Designing a minibinder against a helix-turn-helix protein from Thermoproteaceae

A protein surface that mixes hydrocarbon side chains, charged groups and exposed backbone poses a problem of balance: a binder has to cover the oily parts without stranding the polar ones away from water. The target here, a helix-turn-helix type 11 domain-containing protein from Thermoproteaceae, offers such a surface across its helices and loops.

Target sequence, possibly one domain of the protein: MLRLTPTAKLVINYMAIRHLVDGATYVTFKELVERLGISERRLRALMQELRQAGLVEAYINPSRGRALLYRLAFNNFNFDSPIVEPGLYYIDLPPNAKIPGDLTLRTFSIIRASKLLLYTPVFANRKSLFTLTKCTCTIKPYSEEALAEARAVADSQGVATVVFSSEIDRVEINGANLISSAGVKIYKA

Starting binder, 64 residues: MKPTPEELEIFEDREAEIQMYYADELLDLLEDYRKGNDVLVGEVEDVLENYERALRKLIKKFFG

Here is the predicted structure of the unmutated complex.
């Protein structure tokens, strides 16, 4: 059994958390240096050791030049992938929720996976909510017309999300199933 | 300013202690998640921010 140094444990656990928080399966060398404060020389030696031990995989992404990308080796870790199934999700947040801090990892992953995000008026000025989405996500105010678009996204194997507050809003969620109630209520239609 | 070899050894020991402590904090969050408990994004960000702060304080102490 490989005995991991403190630095190795930190890197591995960081990569696992990155996967859980925003679905990233790959991290760059630069990100690891900048976020973890490990010198480039030490990190290169470490990543080579982890690759040789089968704990990390590396490849070159041609679309991003010659930068090395790293991921945890699937067969050596028992982490659930944050796979967000296609569908229409309703996320019930308190109107004063801190974003992203009060979100669960599951809620964050759903928002990150969204192709269409609908928000009710109480969240209209919450720029922190909108910065969580990917640049390809369309963001619109909630309306019956926009909801029809969201259903179409879900029907076409996409993720669509409605963010609302049940304390204030009268969003109809009939036919949606509660899939999480820990901290943040999530319904899937 | 450049630390002596003896000071550098002390720095590396302290660095490893910080890294181990925060690696364990991250592991605790990962294990909570695996048990089916929800983990807040804020909890993850707090661990990472505290690590960065602890490491930078250590660096400033030894390297100015």
């Amino acid at each position: 059994m490989l005995r991991l140094t403190p630095t190795a444990k930190l890197v591995i656990n960081y990569m696992a958390i990155r996967h859980l928080v925003d679905g990233a399966t790959y991290v760059t060398f630069k990100e690891l240096v900048e976020r973890l404060g490990i010198s480039e020389r030490r990190l290169r030696a470490l990543m080579q050791e982890l690759r040789q031990a089968g704990l990390v995989e590396a490849y070159i992404n041609p679309s991003r030049g010659r930068a090395l990308l790293y991921r945890l080796a699937f067969n050596n870790f028992n982490f659930d992938s944050p796979i967000v199934e296609p569908g229409l999700y309703y996320i019930d947040l308190p109107p004063n929720a801190k974003i992203p801090g009060d979100l669960t990892l599951r809620t964050f992953s759903i928002i990150r996976a969204s192709k269409l995000l609908l928000y009710t008026p109480v969240f209209a000025n919450r720029k922190s909510l909108f910065t969580l989405t990917k640049c390809t996500c369309t963001i619109k105010p909630y309306s019956e017309e926009a909801l029809a678009e969201a259903r179409a996204v879900a029907d076409s194997q996409g993720v669509a999300t409605v963010v609302f507050s049940s304390e204030i809003d009268r969003v109809e969620i009939n036919g949606a199933n509660l899939i999480s109630s820990a901290g943040v209520k999530i319904y899937k239609a | 300013m450049k630390p002596t070899p003896e000071e550098l050894e002390i720095f590396e020991d302290r660095e490893a202690e910080i890294q181990m402590y925060y690696a364990d904090e991250l592991l605790d969050l990962l294990e909570d998640y695996r048990k089916g408990n929800d983990v807040l994004v804020g909890e993850v960000e707090d661990v990472l921010e505290n690590y960065e702060r602890a490491l930078r304080k250590l660096i400033k102490k030894f390297f100015g």

The binder meets the target with two helices and the loop between them. All structures and binding changes here are computed by a model, and none is measured. Each candidate is an edit of the incumbent, the best design so far, and is compared with it.

1. Q19R puts arginine in the binder's first helix, where Gln19 rests against target Pro6 and Thr7 and hydrogen-bonds to the threonine. The edit is predicted to impair binding. The model cannot place this candidate reliably, so its contacts are unknown. Arginine may be too long to reproduce the amide's hydrogen bond.

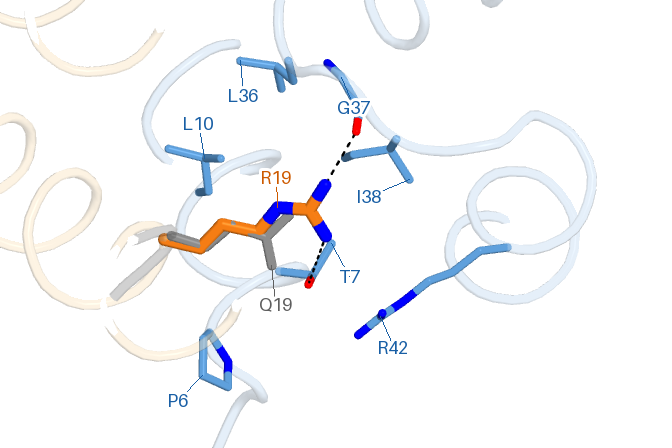
Q19R near target Pro6, Thr7 and Leu10, with the old side chain gray, the new one orange and target residues blue. Dashes in these pictures mark polar contacts in a single prediction; only those that persist from model to model count as bonds in the text.

2. Q19W replaces the same glutamine, partner of target Pro6 and Thr7, with tryptophan. The calculation strongly disfavors it, and again no dependable complex emerges. Both replacements are larger than glutamine, which suggests limited room here. The starting design remains the incumbent.

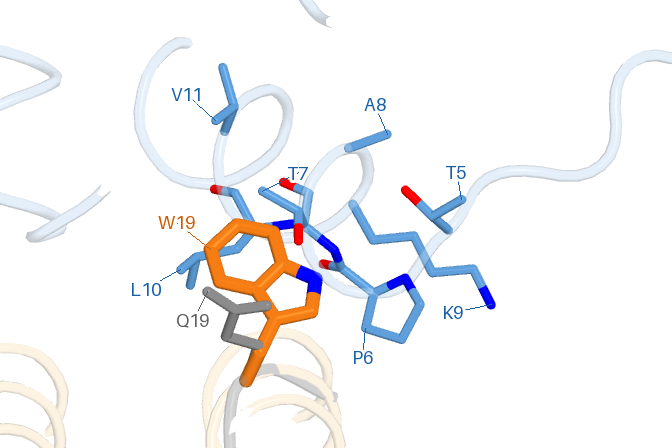
Q19W laid onto the incumbent's pose, near target Pro6, Thr7 and Leu10.

3. L30I changes a first-helix leucine that touches target Asn13, Ala16, Ile17, Leu20 and Phe79. The edit is expected to help, and this candidate becomes the incumbent. Ile30 keeps only Asn13, Ile17 and Leu20 as partners. Isoleucine branches closer to the backbone, so the gain may reflect a better match of shape despite the narrower reach.

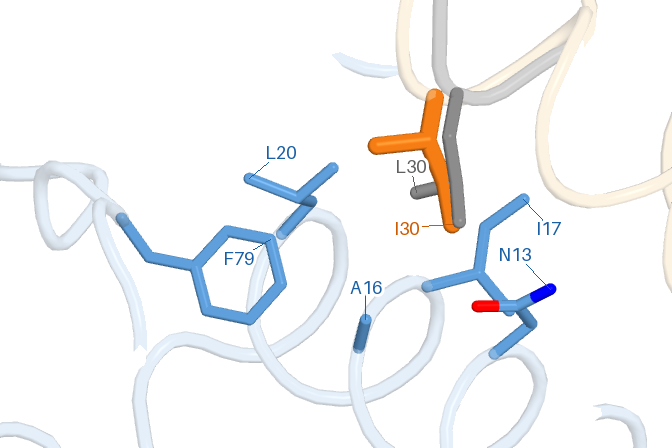
L30I among target Asn13, Ala16, Ile17, Leu20 and Phe79.

4. V41I lengthens a second-helix valine that sits against target Pro100, Leu103, Leu105 and Phe108 and shares a backbone hydrogen bond with Leu103. Predicted binding is about the same, so valine stays. Ile41 keeps those contacts and adds target Thr104. Binder Asp38 gains hydrogen bonds to target Thr104 and the backbone of Leu105 and Arg106, while leaving Ala182. Added contacts need not bring a predicted gain.

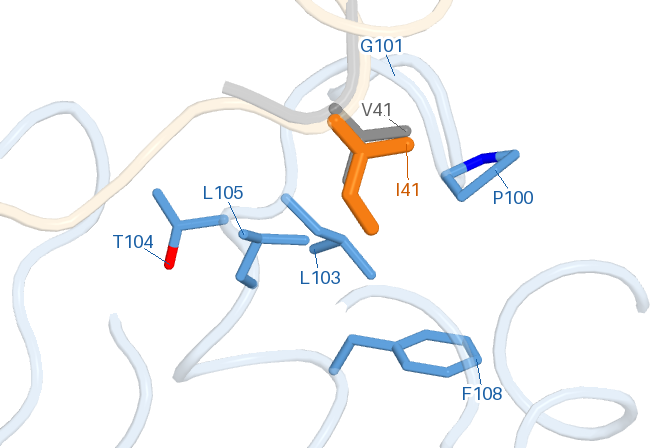
V41I beside target Pro100, Leu103, Thr104, Leu105 and Phe108.

5. Y51V edits a second-helix tyrosine that lies on target Leu10 and Leu36 and hydrogen-bonds to the Leu36 backbone. The result is a large predicted loss. Valine only grazes the leucines, and its short reach and missing hydroxyl are the likely causes. Elsewhere, binder Gln19 leaves target Leu10, binder Arg34 leaves target Phe79, and binder Glu52 loses its salt bridge to target Arg35.

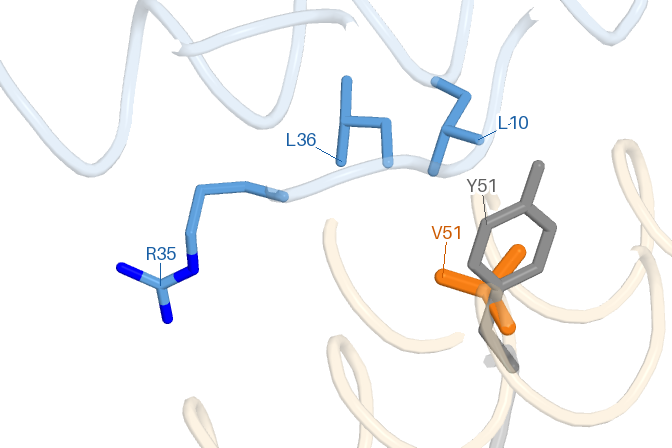
Y51V facing target Leu10, Arg35 and Leu36.

6. M20Q exchanges a first-helix methionine, in contact with target Pro6 and Lys9, for glutamine. The calculation favors the edit, which joins L30I in the incumbent. Gln20 still touches Pro6 and now hydrogen-bonds to Lys9. An amide plausibly suits the lysine's charged tip better than methionine's sulfur does. The gain comes even though binder Arg34 and Glu52 part from target Phe79 and Arg35, respectively.

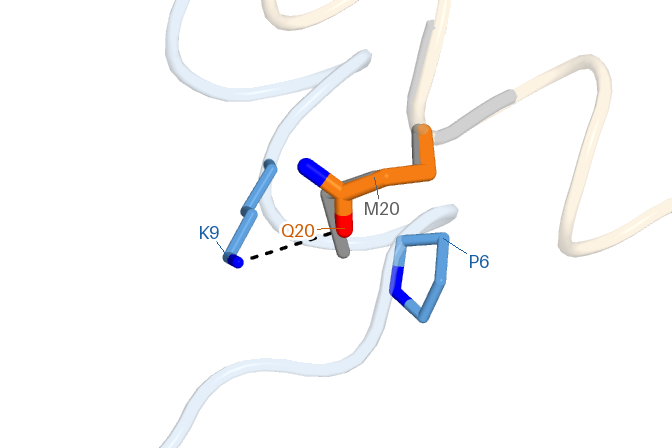
M20Q next to target Pro6 and Lys9.

7. Y33H places histidine late in the first helix, where Tyr33 leans on target Leu20 and Leu105. It is predicted to improve binding and is carried forward. His33 touches the same leucines, and binder Arg34 regains target Phe79. The smaller ring may let its neighbor settle, though its own contacts do not explain the gain.

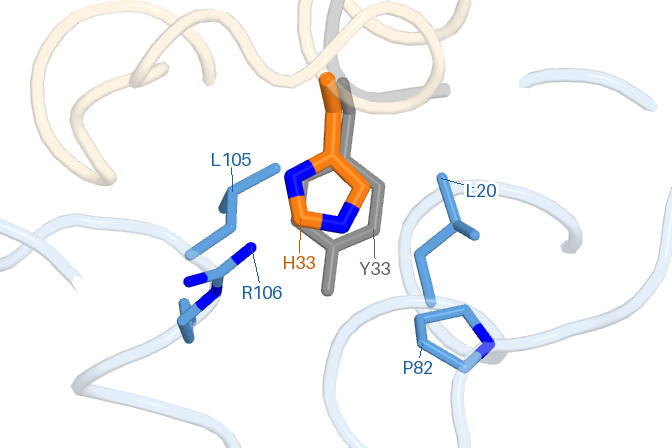
Y33H with target Leu20, Pro82, Leu105 and Arg106.

8. L27N makes a polar residue of a first-helix leucine that only brushes target Asn13. This is expected to hurt. Asn27 brushes the same residue, and binder Val44 picks up target Val21, but binder Ala16 and Arg34 lose target Pro6 and Phe79, and binder Gln20 loses its hydrogen bond to target Lys9. Asparagine is a poor helix former, which could account for changes spread along this helix.

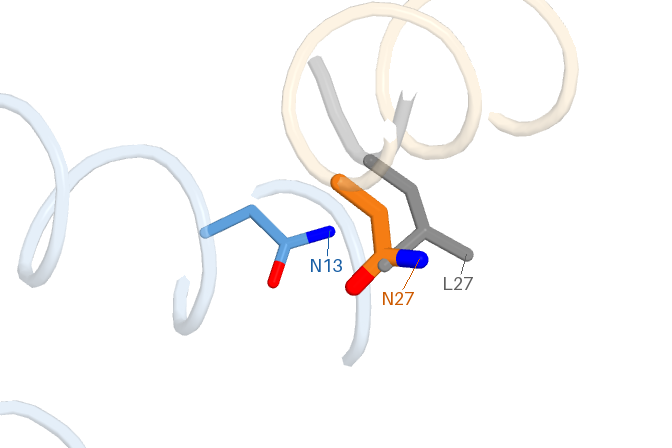
L27N opposite target Asn13.

9. I30L restores the original leucine where binder Ile30 meets target Asn13, Ile17 and Leu20. The reversal is disfavored by the calculation. Leu30 touches Ala16, Ile17 and Leu20 on the target but no longer Asn13. Isoleucine is thus preferred in two sequence backgrounds, supporting the inference that branching matters here.

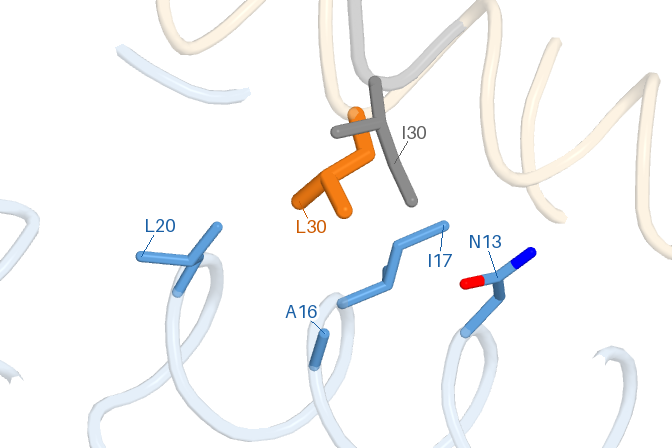
I30L against target Asn13, Ala16, Ile17 and Leu20.

10. A16E adds length and charge to the first helix, where Ala16 touches target Pro6. The prediction is essentially unchanged, and alanine is retained. Glu16 touches the same proline without finding a polar partner, so its carboxylate probably stays in water.

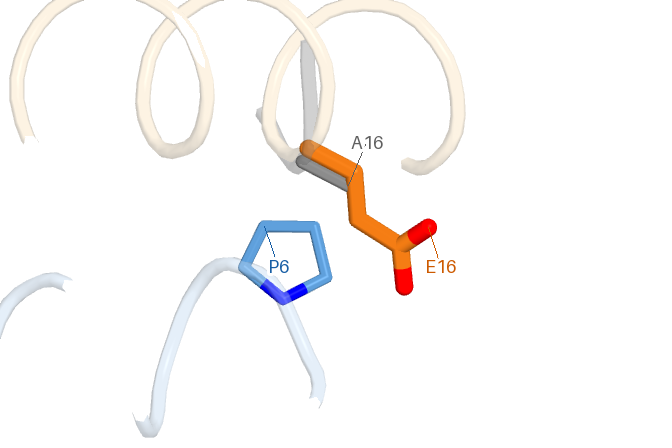
A16E beside target Pro6.

11. D38T alters the binder's loop, where Asp38 contacts target Thr104 and Ala182 and hydrogen-bonds to the Ala182 backbone. The calculation finds little difference, leaving the incumbent in place. Thr38 retains only the packing against Ala182. The lost hydrogen bond may be worth little because water can stand in for it.

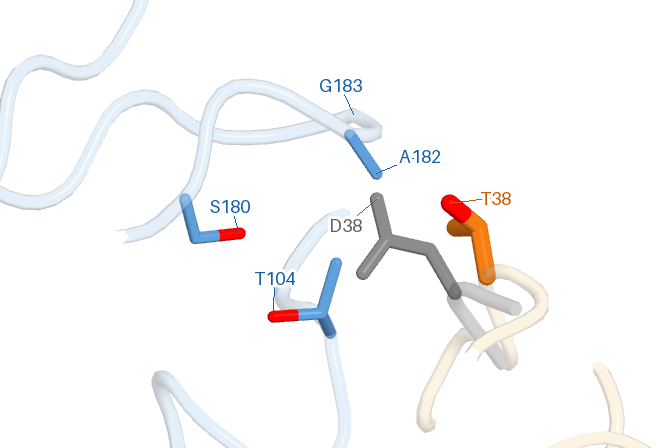
D38T near target Thr104, Ser180 and Ala182.

12. Y51V returns, now in an incumbent that also carries M20Q+Y33H. Binder Tyr51 still covers target Leu10 and Leu36 and bonds to the Leu36 backbone. The edit is a predicted loss. Valine makes only glancing contact with target Leu10, Arg35 and Leu36, again suggesting too short a reach. Binder Val44 gains target Leu105, while binder Ala16 and His33 lose target Pro6 and Leu20.

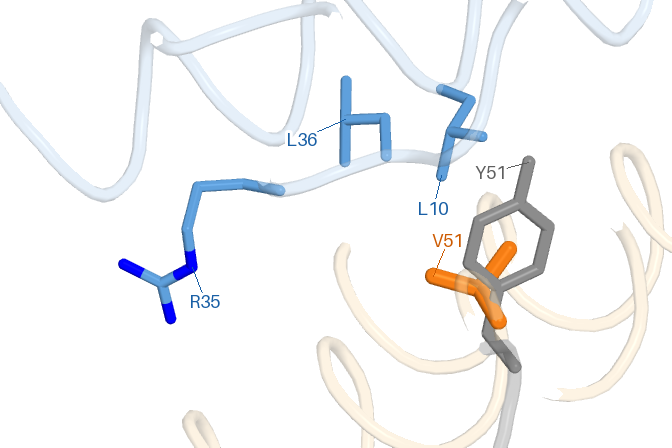
Y51V with target Leu10, Arg35 and Leu36.

13. L26K introduces lysine in the first helix, where Leu26 nestles against target Asn13 and Tyr14. Binding is predicted to be severely impaired. No trustworthy arrangement of the two chains is found. A reasonable guess is that lysine's charge would be partly buried with nothing to pair with.

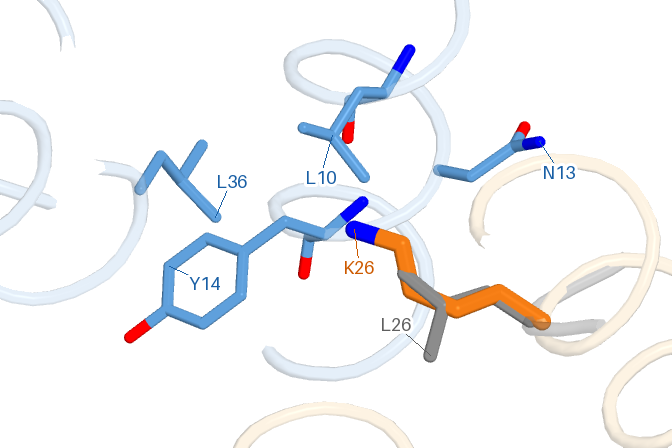
L26K laid onto the incumbent's pose, near target Leu10, Asn13, Tyr14 and Leu36.

14. Y51E substitutes glutamate for the tyrosine that spans target Leu10 and Leu36 and bonds to the latter's backbone. It is heavily disfavored by the calculation, and the binder's placement becomes uncertain. Like valine, glutamate lacks the ring and hydroxyl, and its charge probably sits poorly beside the leucines.

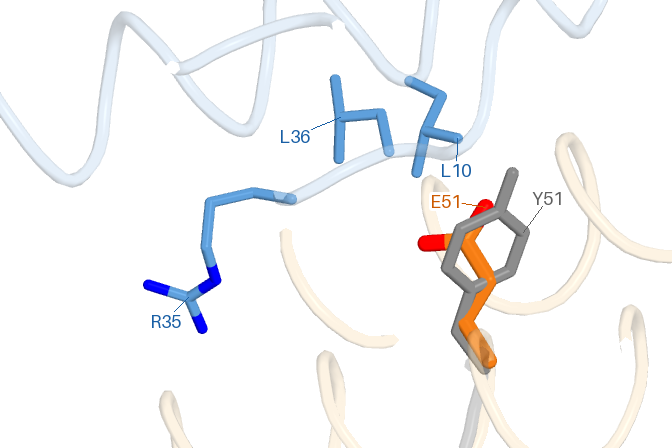
Y51E laid onto the incumbent's pose, by target Leu10, Arg35 and Leu36.

15. V44E puts glutamate in the second helix, where Val44 touches target Ile17. The edit is expected to hurt greatly. Glu44 still reaches Ile17, but the binder shifts on the target, and its Asp38 loses the hydrogen bond to target Ala182. The cost of holding a carboxylate against hydrocarbon may drive the movement.

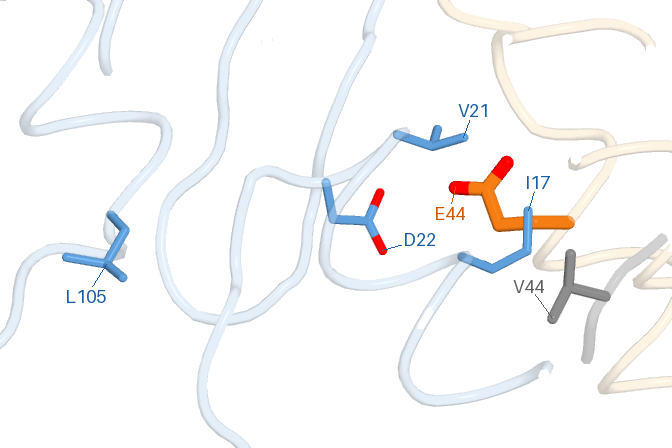
V44E near target Ile17, Val21, Asp22 and Leu105.

16. I30W brings an indole ring to the spot where binder Ile30 contacts target Asn13, Ile17 and Leu20. A large predicted loss follows. Trp30 reaches target Ala16, Ile17, Leu20 and Phe79 but gives up Asn13, and binder Arg34 loses Phe79. The ring may crowd out the arginine. As with leucine, fit seems to count for more than reach.

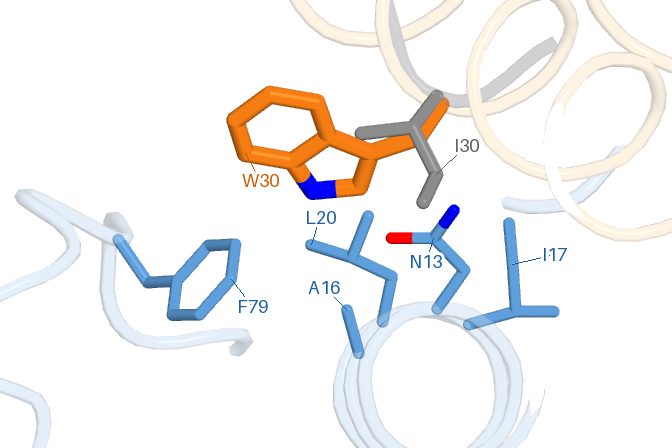
I30W among target Asn13, Ala16, Ile17, Leu20 and Phe79.

17. Q20H swaps in histidine for the glutamine that touches target Pro6 and hydrogen-bonds to target Lys9. The calculation disfavors it. His20 keeps Pro6 but, like the earlier methionine, makes no hydrogen bond to Lys9, which points to that bond as glutamine's advantage. Binder Ala16 also leaves Pro6, and binder Asp38 loses its bond to target Ala182.

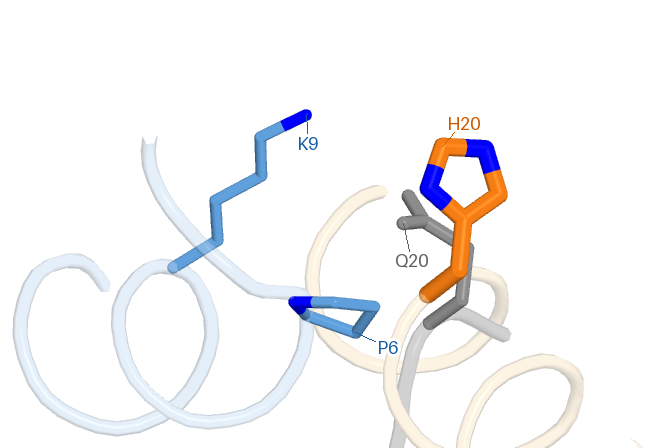
Q20H beside target Pro6 and Lys9.

The best design is candidate 7, which carries M20Q+L30I+Y33H. It shows a large predicted gain over the start, and its interface is modelled with confidence.

Final binder: MKPTPEELEIFEDREAEIQQYYADELLDLIEDHRKGNDVLVGEVEDVLENYERALRKLIKKFFG

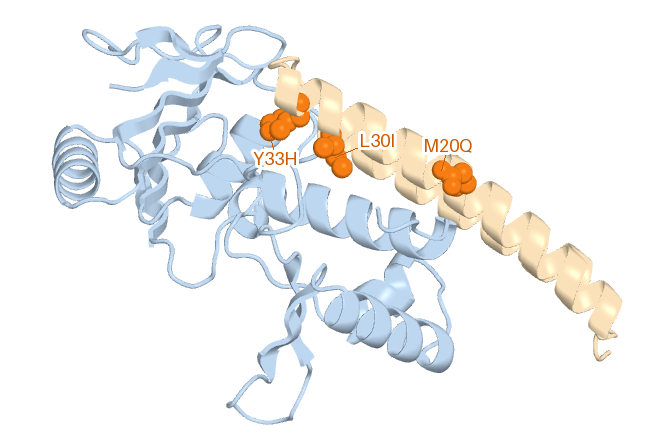
The final complex, with the target pale blue, the binder pale orange and the side chains of M20Q+L30I+Y33H as orange spheres.

The predictions favor a binder that covers the target's helical face with well-fitted, uncharged side chains: leucine at binder position 26 against target Asn13 and Tyr14, isoleucine at 30 and valine at 44 around target Ile17, and tyrosine at 51 across target Leu10 and Leu36. They favor glutamines at 19 and 20, hydrogen-bonded to target Thr7 and Lys9, and histidine over tyrosine at 33. Binder Val39, Val41 and Gly42 also pair their backbone with target Leu105, Leu103 and Gly101, though no candidate isolates the value of those bonds.

Binder positions 16, 38 and 41 each tolerate the one replacement tried. The predictions argue against charge at 26, 44 or 51, extra bulk at 19 or 30, a short side chain at 51, histidine at 20 and asparagine at 27.